# Side-chain changes in a minibinder against a bacterial acetyltransferase

The target was an acetyltransferase from Gammaproteobacteria, and the sequence used here may be a single domain of the full protein. The site was a surface made of several strands and their neighbouring loops, with a mixture of nonpolar, polar and charged side chains.

Target sequence: MQLKVSSSIVLTPLSTSHALELFEAVELSRNNLSQYMPWEKSVIDRESAEDYIDKRLNSGEEGAEWFAINFKNKFGGVFAIKSINRNFSTCELGYWLSDNARGNRVIGQVLENAVPYLANKQNISVIEFHCLESNAASIRIVERVGAKFQSKIANILDVPHKEPSLCIYALEVQA

The binder was a 70-residue miniprotein that faced this site with two helices.

Starting binder sequence: GSKEEIEAAKEEVAITKERKRIAMAEYYKAREQYSNGLISLKQYEAKENKGIRVNEALNDARAELARLEQ

In silico complex, binder last:
Amino acid sequence: MQLKVSSSIVLTPLSTSHALELFEAVELSRNNLSQYMPWEKSVIDRESAEDYIDKRLNSGEEGAEWFAINFKNKFGGVFAIKSINRNFSTCELGYWLSDNARGNRVIGQVLENAVPYLANKQNISVIEFHCLESNAASIRIVERVGAKFQSKIANILDVPHKEPSLCIYALEVQA
Amino acid sequence: GSKEEIEAAKEEVAITKERKRIAMAEYYKAREQYSNGLISLKQYEAKENKGIRVNEALNDARAELARLEQ
């Protein structure tokens, strides 16, 4: 089932049918993705893009839902509920954008639709975003939707600048 | 539910919601401290378990309010 976010933004369930488009988006966006996305270097063709997708669809994480972002009828990135922790009524969200979708407030608009769904249908009271400390663009996005800094933890991601902390930002929502 | 029962249940939700806000703040601080080697696993788990119990109490309070408002 697809979800219309705006006139130019549509979410559809991520599937291996997106593999070629996903690879092409990664290929065009490597300068930006490689700084913050440890998986970027592993997506080198359609087959490895299929592996990227399969690993996430079969992550085994509770409540995980993965979406292709379509921007102006082209593949524009990925948005995900990465996991739900029902003991805390929390979830972790993740996303990335291809370069053609950047600068259009795509993630902010997606979050405007996702927050009510998580609060009302999944009984979520806190949404977590895990942002590398060096990723100012992502931090601005989550701060703009009202998420607040909570803590820093050791970064285990394989990215450049080997010592950046992983910042946890949290958005309180009504259940 | 009577008006008095509903108002008491609303008060319990408000109290428990504030307790959860405090417990989550303590949990996030403990998560950072543990990640940095400043507290033991047992100390971290104590904050985690408190957060779990408070979250359950909030869910119970909300369910009771919903029942009374039927």

All the structures and binding effects described here were computed, and none was measured.

In the starting model, the binder's first helix ran from the loop holding target Phe88, past target Glu128, to the target stretch from Gln150 to Ala154. The second helix lay against target Asn87, Phe88 and Ser89. Each mutant was made from the best design so far and compared with it, and a change was carried forward only when the mutant ranked higher.

1. Binder Tyr28 to Ile, in the first helix, ranked lower than the starting design. The tyrosine had made a hydrogen bond to target Glu128 and rested against that residue and target Gln150, Ile168 and Ala170. With isoleucine, the binder could not be placed reliably, so its new contacts were unknown. A short, branched side chain probably could not cover the same strand surface, and it had no hydroxyl to offer the glutamate.

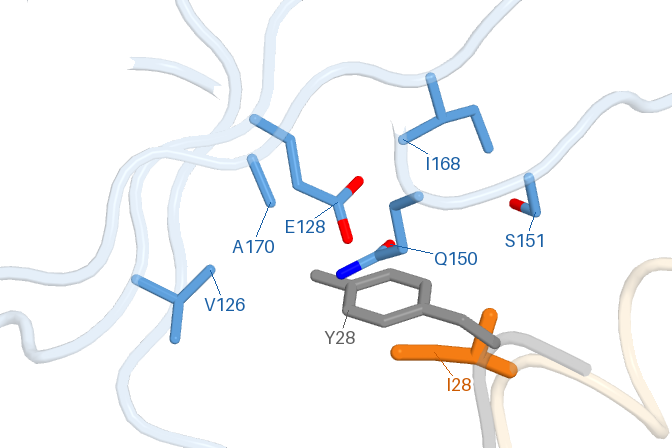
Binder Tyr28 to Ile, with the old side chain in gray, the new one in orange, and target residues including Glu128, Gln150, Ile168 and Ala170 in blue. In every panel, a dashed line is a polar contact in that particular model; the text counts only contacts that most of the models share.

2. Binder Tyr28 to Arg brought a large predicted loss. No dependable model of the complex emerged to show what replaced the tyrosine's contacts. Arginine might seem a natural partner for target Glu128, but the tyrosine had also covered nonpolar target Ile168 and Ala170. A flexible, charged side chain was probably a poor substitute for a flat ring there.

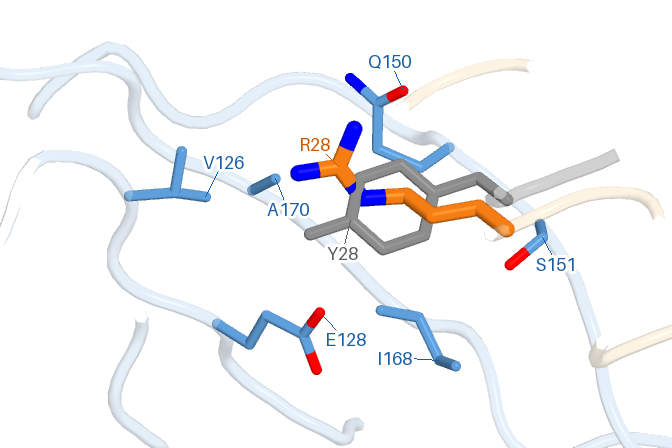
Binder Tyr28 to Arg, shown with target Glu128, Gln150, Ile168 and Ala170.

3. Binder Ile52 to Ala, in the second helix, was predicted to be tolerated, ranking about level with the start. Isoleucine had touched target Asn87 and Phe88, whereas alanine reached only Asn87. Elsewhere, binder Asn55 settled against target Asn87, and binder Tyr28 lost contact with target Ala170. The bulk of isoleucine seemed dispensable, perhaps because other binder residues also surrounded target Phe88.

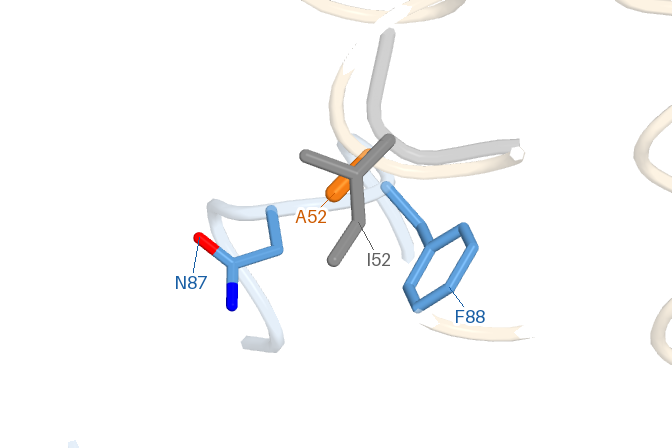
Binder Ile52 to Ala beside target Asn87 and Phe88.

4. Binder Ile52 to Arg left the ranking essentially unchanged. Like alanine, arginine kept the contact with target Asn87 and gave up the one with Phe88. Binder Asn55 gained a hydrogen bond to the backbone of target Arg86 and a contact with Asn87. Since both a tiny side chain and a long, charged one were accepted, this position appeared permissive. Ile52 stayed in the design.

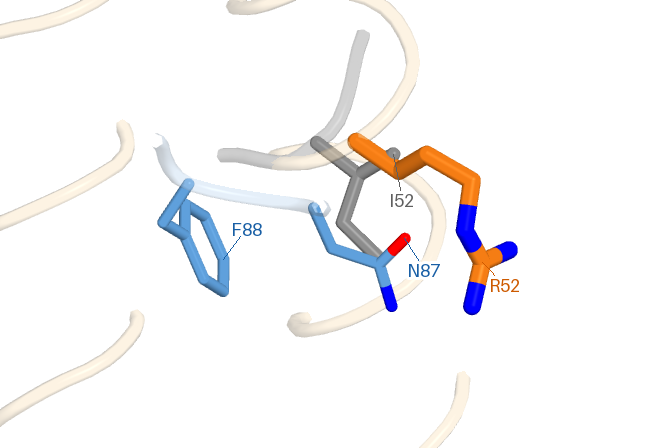
Binder Ile52 to Arg beside target Asn87 and Phe88.

5. Binder Glu32 to Ser, in the first helix, had a neutral predicted effect. Glutamate had leaned on target Ser151, while serine formed a hydrogen bond to the backbone of target Lys152. A backbone hydrogen bond also appeared between binder Tyr28 and target Ser151. The new bonds may simply have offset the lost packing, and the starting design remained the best so far.

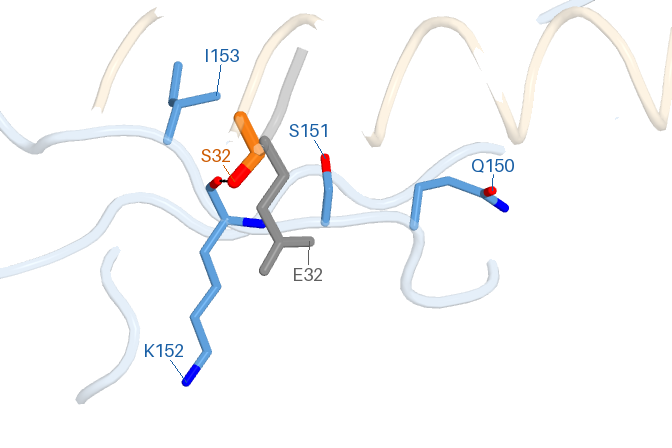
Binder Glu32 to Ser, with target Gln150, Ser151, Lys152 and Ile153.

6. Binder Lys17 to Arg, earlier in the first helix, produced a predicted gain. Lysine had only grazed target Gln174, near the end of the target chain, and arginine made fuller contact with it. The change preserved the positive charge while adding reach and a broad, flat guanidinium group, which may have suited the glutamine's amide. This mutant became the best design so far, and Arg17 was carried forward.

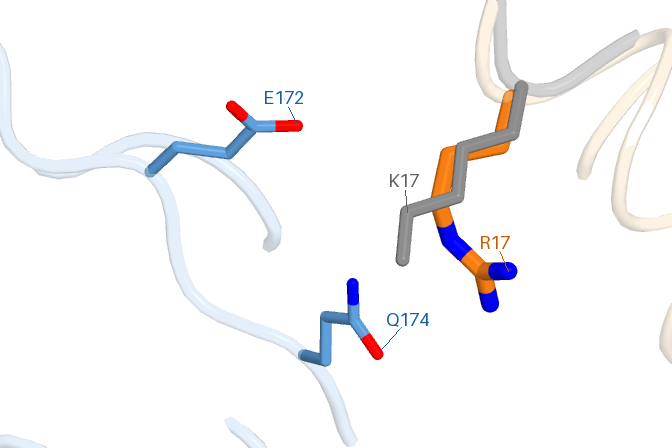
Binder Lys17 to Arg near target Glu172 and Gln174.

7. Binder Lys20 to His, in the first helix, ranked about the same as the Arg17 design. Lysine had formed hydrogen bonds to target Ser125 and the backbone of target Phe88, and histidine kept only the latter. Binder Arg21 gained contact with target Glu172, while binder Asn55 and Asn59 made hydrogen bonds to the target's Arg86 backbone and Asn123, respectively. However, binder Arg31 lost its contact with target Ile168, and binder Ser35 let go of target Ile153 and Ala154. The gains and losses may have cancelled, and the change was not kept.

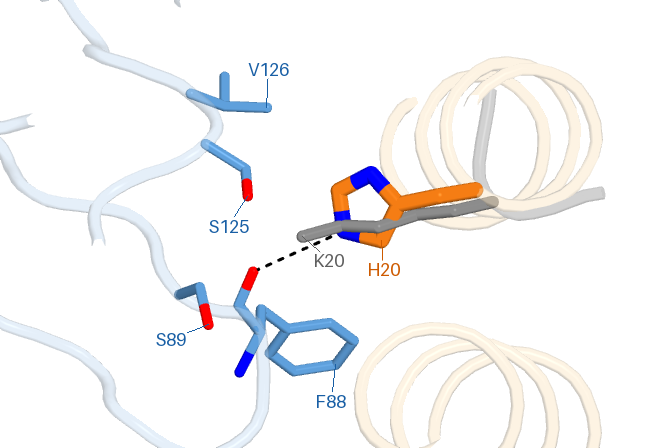
Binder Lys20 to His, with target Phe88, Ser89, Ser125 and Val126.

8. Binder Glu32 to Lys was predicted to be severely damaging. In the best design so far, the glutamate lay against target Ser151 and Lys152 and made a hydrogen bond to the Lys152 backbone. The mutant had no trustworthy bound arrangement. Because serine had been tolerated here, losing the negative charge was unlikely to be the whole explanation. More plausibly, a long, positive side chain was unwelcome beside the target's own Lys152.

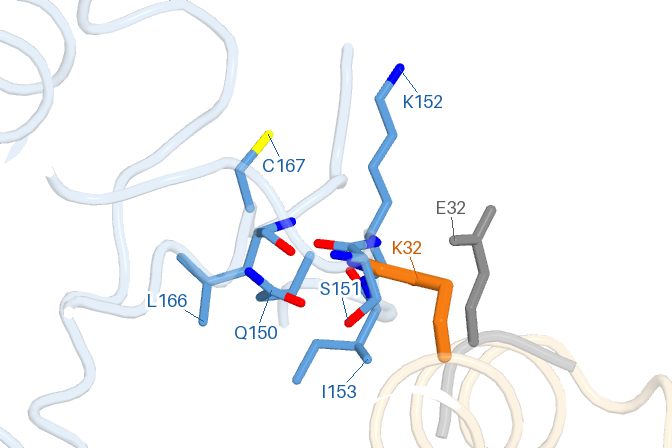
Binder Glu32 to Lys, laid onto the earlier design's pose, with target residues including Ser151, Lys152 and Ile153.

9. Binder Lys20 to Phe and Glu32 to Ser, made together, gave neither a predicted gain nor a loss. Phenylalanine exchanged the lysine's hydrogen bonds for packing against target Ser125 and Val126. Serine kept the bond to the backbone of target Lys152 but lost the glutamate's packing. The backbone hydrogen bond between binder Tyr28 and target Ser151 appeared again, and binder Arg62 bonded to target Ser125. A ring thus seemed to fit at position 20, at least in this pairing, but neither change was retained.

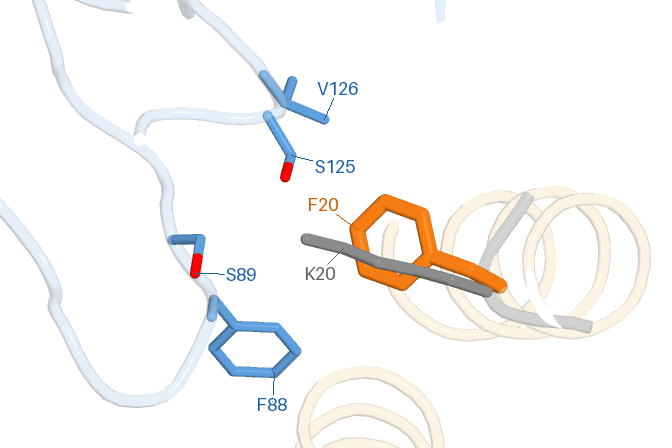
Binder Lys20 to Phe, with target Phe88, Ser89, Ser125 and Val126.

10. Binder Asn55 to His, in the second helix, was far inferior by the score. Asparagine had nestled against target Asn87 and Phe88, with hydrogen bonds to the Asn87 backbone and to target Ser89. The histidine mutant's position on the target was too uncertain to interpret. A small amide can donate and accept hydrogen bonds in a tight space, and the larger ring probably could not match that geometry, despite also being polar.

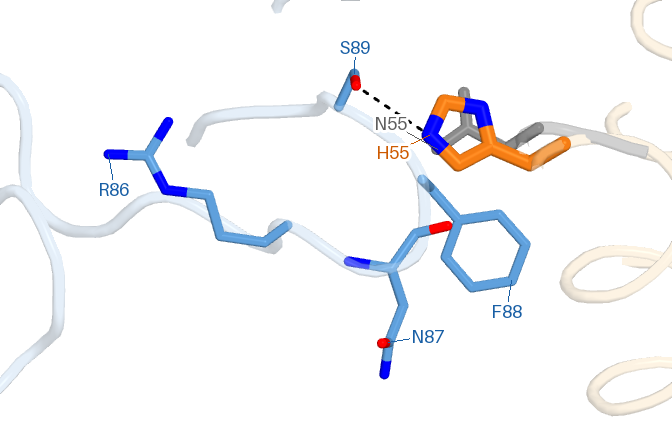
Binder Asn55 to His beside target Arg86, Asn87, Phe88 and Ser89.

11. Binder Tyr27 to Trp, in the first helix, was predicted to be tolerated, with no clear advantage. Both rings lay against target Phe88, although in the mutant binder Arg31 no longer touched target Ile168. Either aromatic side chain seemed able to partner the phenylalanine, and Tyr27 was left in place.

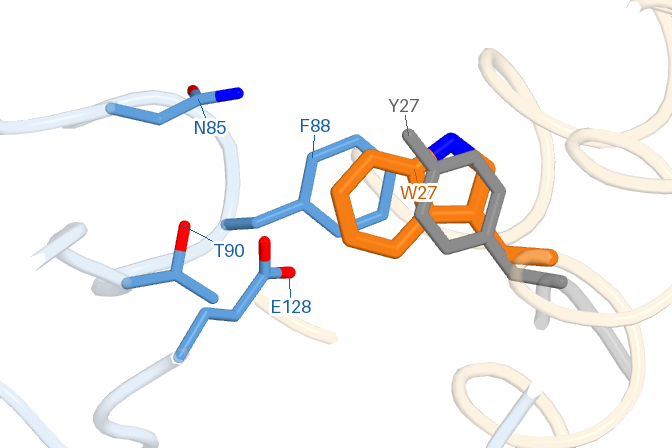
Binder Tyr27 to Trp, with target Asn85, Phe88, Thr90 and Glu128.

12. Binder Arg31 to Leu, in the first helix, ranked higher. Arginine had formed a salt bridge with target Glu128 and touched target Ile168. Leucine gave up both and sat against target Ile153 instead. A surface salt bridge often contributes little because its charges must shed water to pair, so a compact nonpolar contact may have been the better bargain. Leu31 joined Arg17 in the best design so far.

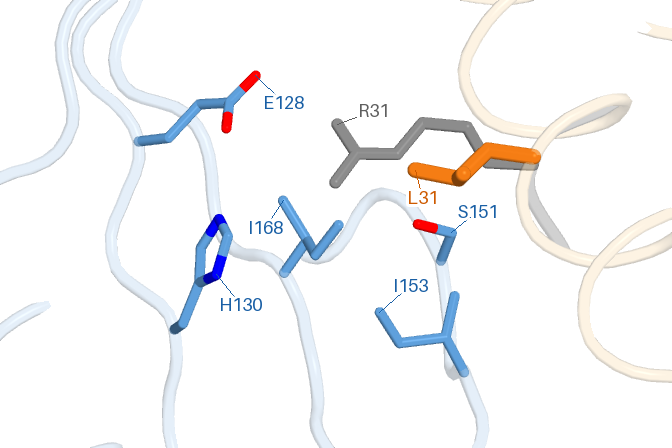
Binder Arg31 to Leu, with target residues including Glu128, Ile153 and Ile168.

13. Binder Tyr28 to Arg, now in the design carrying Arg17 and Leu31, had a strongly negative predicted effect. The tyrosine had still held its hydrogen bond to target Glu128 and its place on the surrounding strands, and the mutant again lacked a reliable placement. With binder Arg31 gone, repulsion between those neighbouring arginines could not account for this result. Loss of the tyrosine's fit was the likelier cause in both designs.

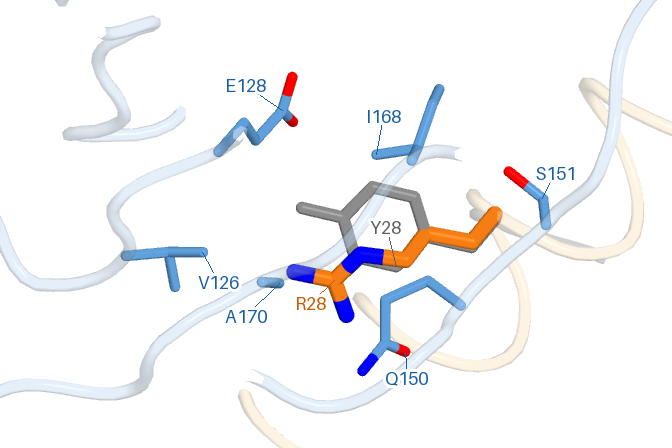
Binder Tyr28 to Arg, overlaid on the earlier design's pose, near target Glu128, Gln150, Ile168 and Ala170.

14. Binder Tyr28 to Gln ranked far lower. Glutamine could in principle have replaced the hydrogen bond to target Glu128, but the prediction did not settle on a credible complex. Taken with the isoleucine and arginine mutants, this suggested that neither nonpolar bulk nor a hydrogen bond donor was sufficient alone. Tyrosine supplied both in a single, fairly rigid side chain.

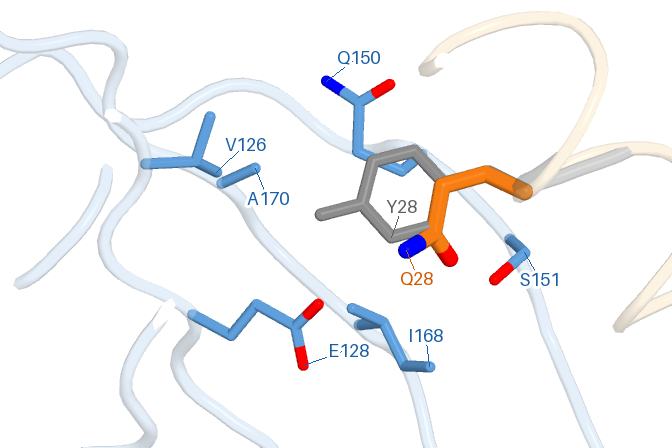
Binder Tyr28 to Gln, overlaid on the earlier design's pose, near target Glu128, Gln150, Ile168 and Ala170.

15. Binder Arg17 to Leu was roughly equivalent by the score. By this stage the arginine only brushed target Gln174, and leucine made similarly faint contact with target Glu172. Binder Arg62 also lost a hydrogen bond to target Asn123. The contacts did not explain why leucine matched arginine when lysine had earlier fallen short, but a positive charge did not appear necessary here. Arg17 remained.

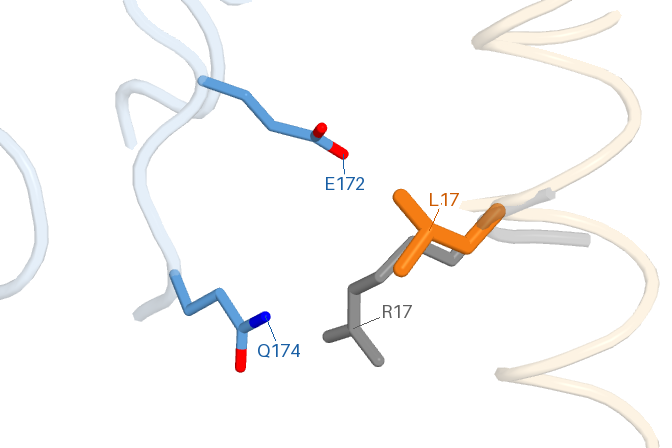
Binder Arg17 to Leu near target Glu172 and Gln174.

16. Binder Asn36 to Tyr, at the far end of the first helix, made no appreciable difference to the ranking. Asparagine had scarcely reached target Lys152, whereas tyrosine lay against target Ile153 and Ala154 and formed a hydrogen bond to target Ser165. The bond from binder Arg62 to target Asn123 was lost. Extra contacts at the rim may have been worth little, or been offset by that loss, and the change was not adopted.

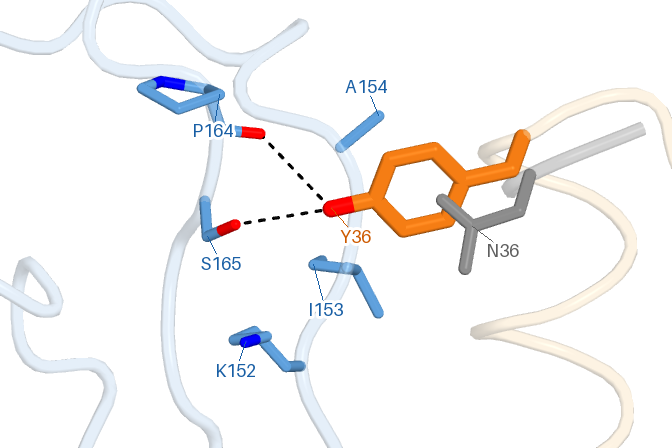
Binder Asn36 to Tyr, with target residues including Lys152, Ile153, Ala154 and Ser165.

17. Binder Lys20 to Tyr in the first helix, combined with Arg62 to Lys in the second, was predicted to be advantageous. Tyrosine kept the hydrogen bond to the backbone of target Phe88 and replaced the bond to target Ser125 with packing against Ser125 and Val126. Binder Lys62 retained the arginine's hydrogen bond to target Asn123 and added one to Ser125. Binder Asn55 also bonded to the backbone of target Arg86, and binder Asn59 to target Asn123. Tyrosine may have helped by combining the bond seen with histidine and the packing seen with phenylalanine, but neither change was tested alone, so the credit belonged to the pair. Both were kept.

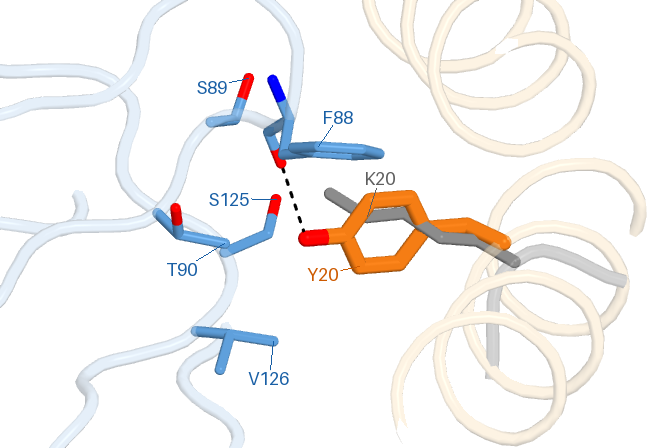
Binder Lys20 to Tyr, with target residues including Phe88, Ser125 and Val126.

That mutant was the best design overall and ranked far higher than the start. It carried Lys17 to Arg, Lys20 to Tyr, Arg31 to Leu and Arg62 to Lys, and its interface was predicted with confidence.

Final binder sequence: GSKEEIEAAKEEVAITRERYRIAMAEYYKALEQYSNGLISLKQYEAKENKGIRVNEALNDAKAELARLEQ

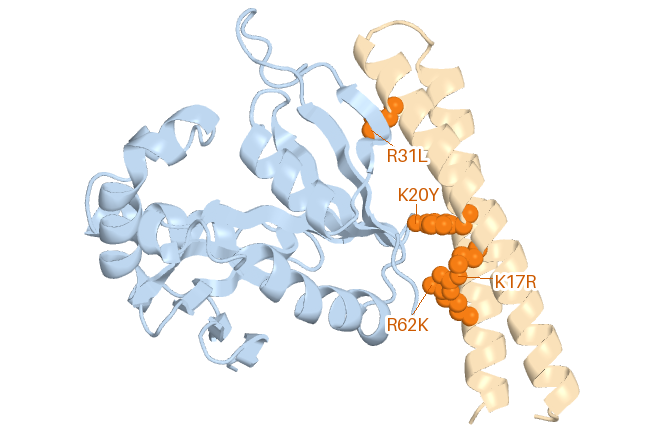
The whole final complex, with the target in pale blue, the binder in pale orange, and the side chains that differ from the start as orange spheres.

Against this target, the predictions favored keeping an anchor on each helix. Binder Tyr28 laid an aromatic ring on the strands while bonding to target Glu128, and binder Asn55 fitted a small amide against the target segment from Arg86 to Ser89. Binder Met24, Tyr27, Glu48 and Ile52 gathered around target Phe88, and binder Ser35 met target Ile153 and Ala154, although Met24, Ser35 and Glu48 were never varied.

Around those anchors, the predictions favored nonpolar leucine at binder position 31, facing target Ile153, over a salt-bridging arginine. They also favored tyrosine at position 20 together with lysine at 62, which supplied packing and hydrogen bonds around target Asn123, Ser125 and Val126. At binder position 17, arginine ranked above lysine, and leucine later did about as well as arginine. Position 27 accepted either tyrosine or tryptophan, position 32 accepted glutamate or serine, and positions 36 and 52 took quite different side chains with little predicted effect.

The changes to avoid, according to the predictions, were isoleucine, arginine or glutamine in place of binder Tyr28, histidine in place of binder Asn55, and lysine at binder position 32, next to target Lys152.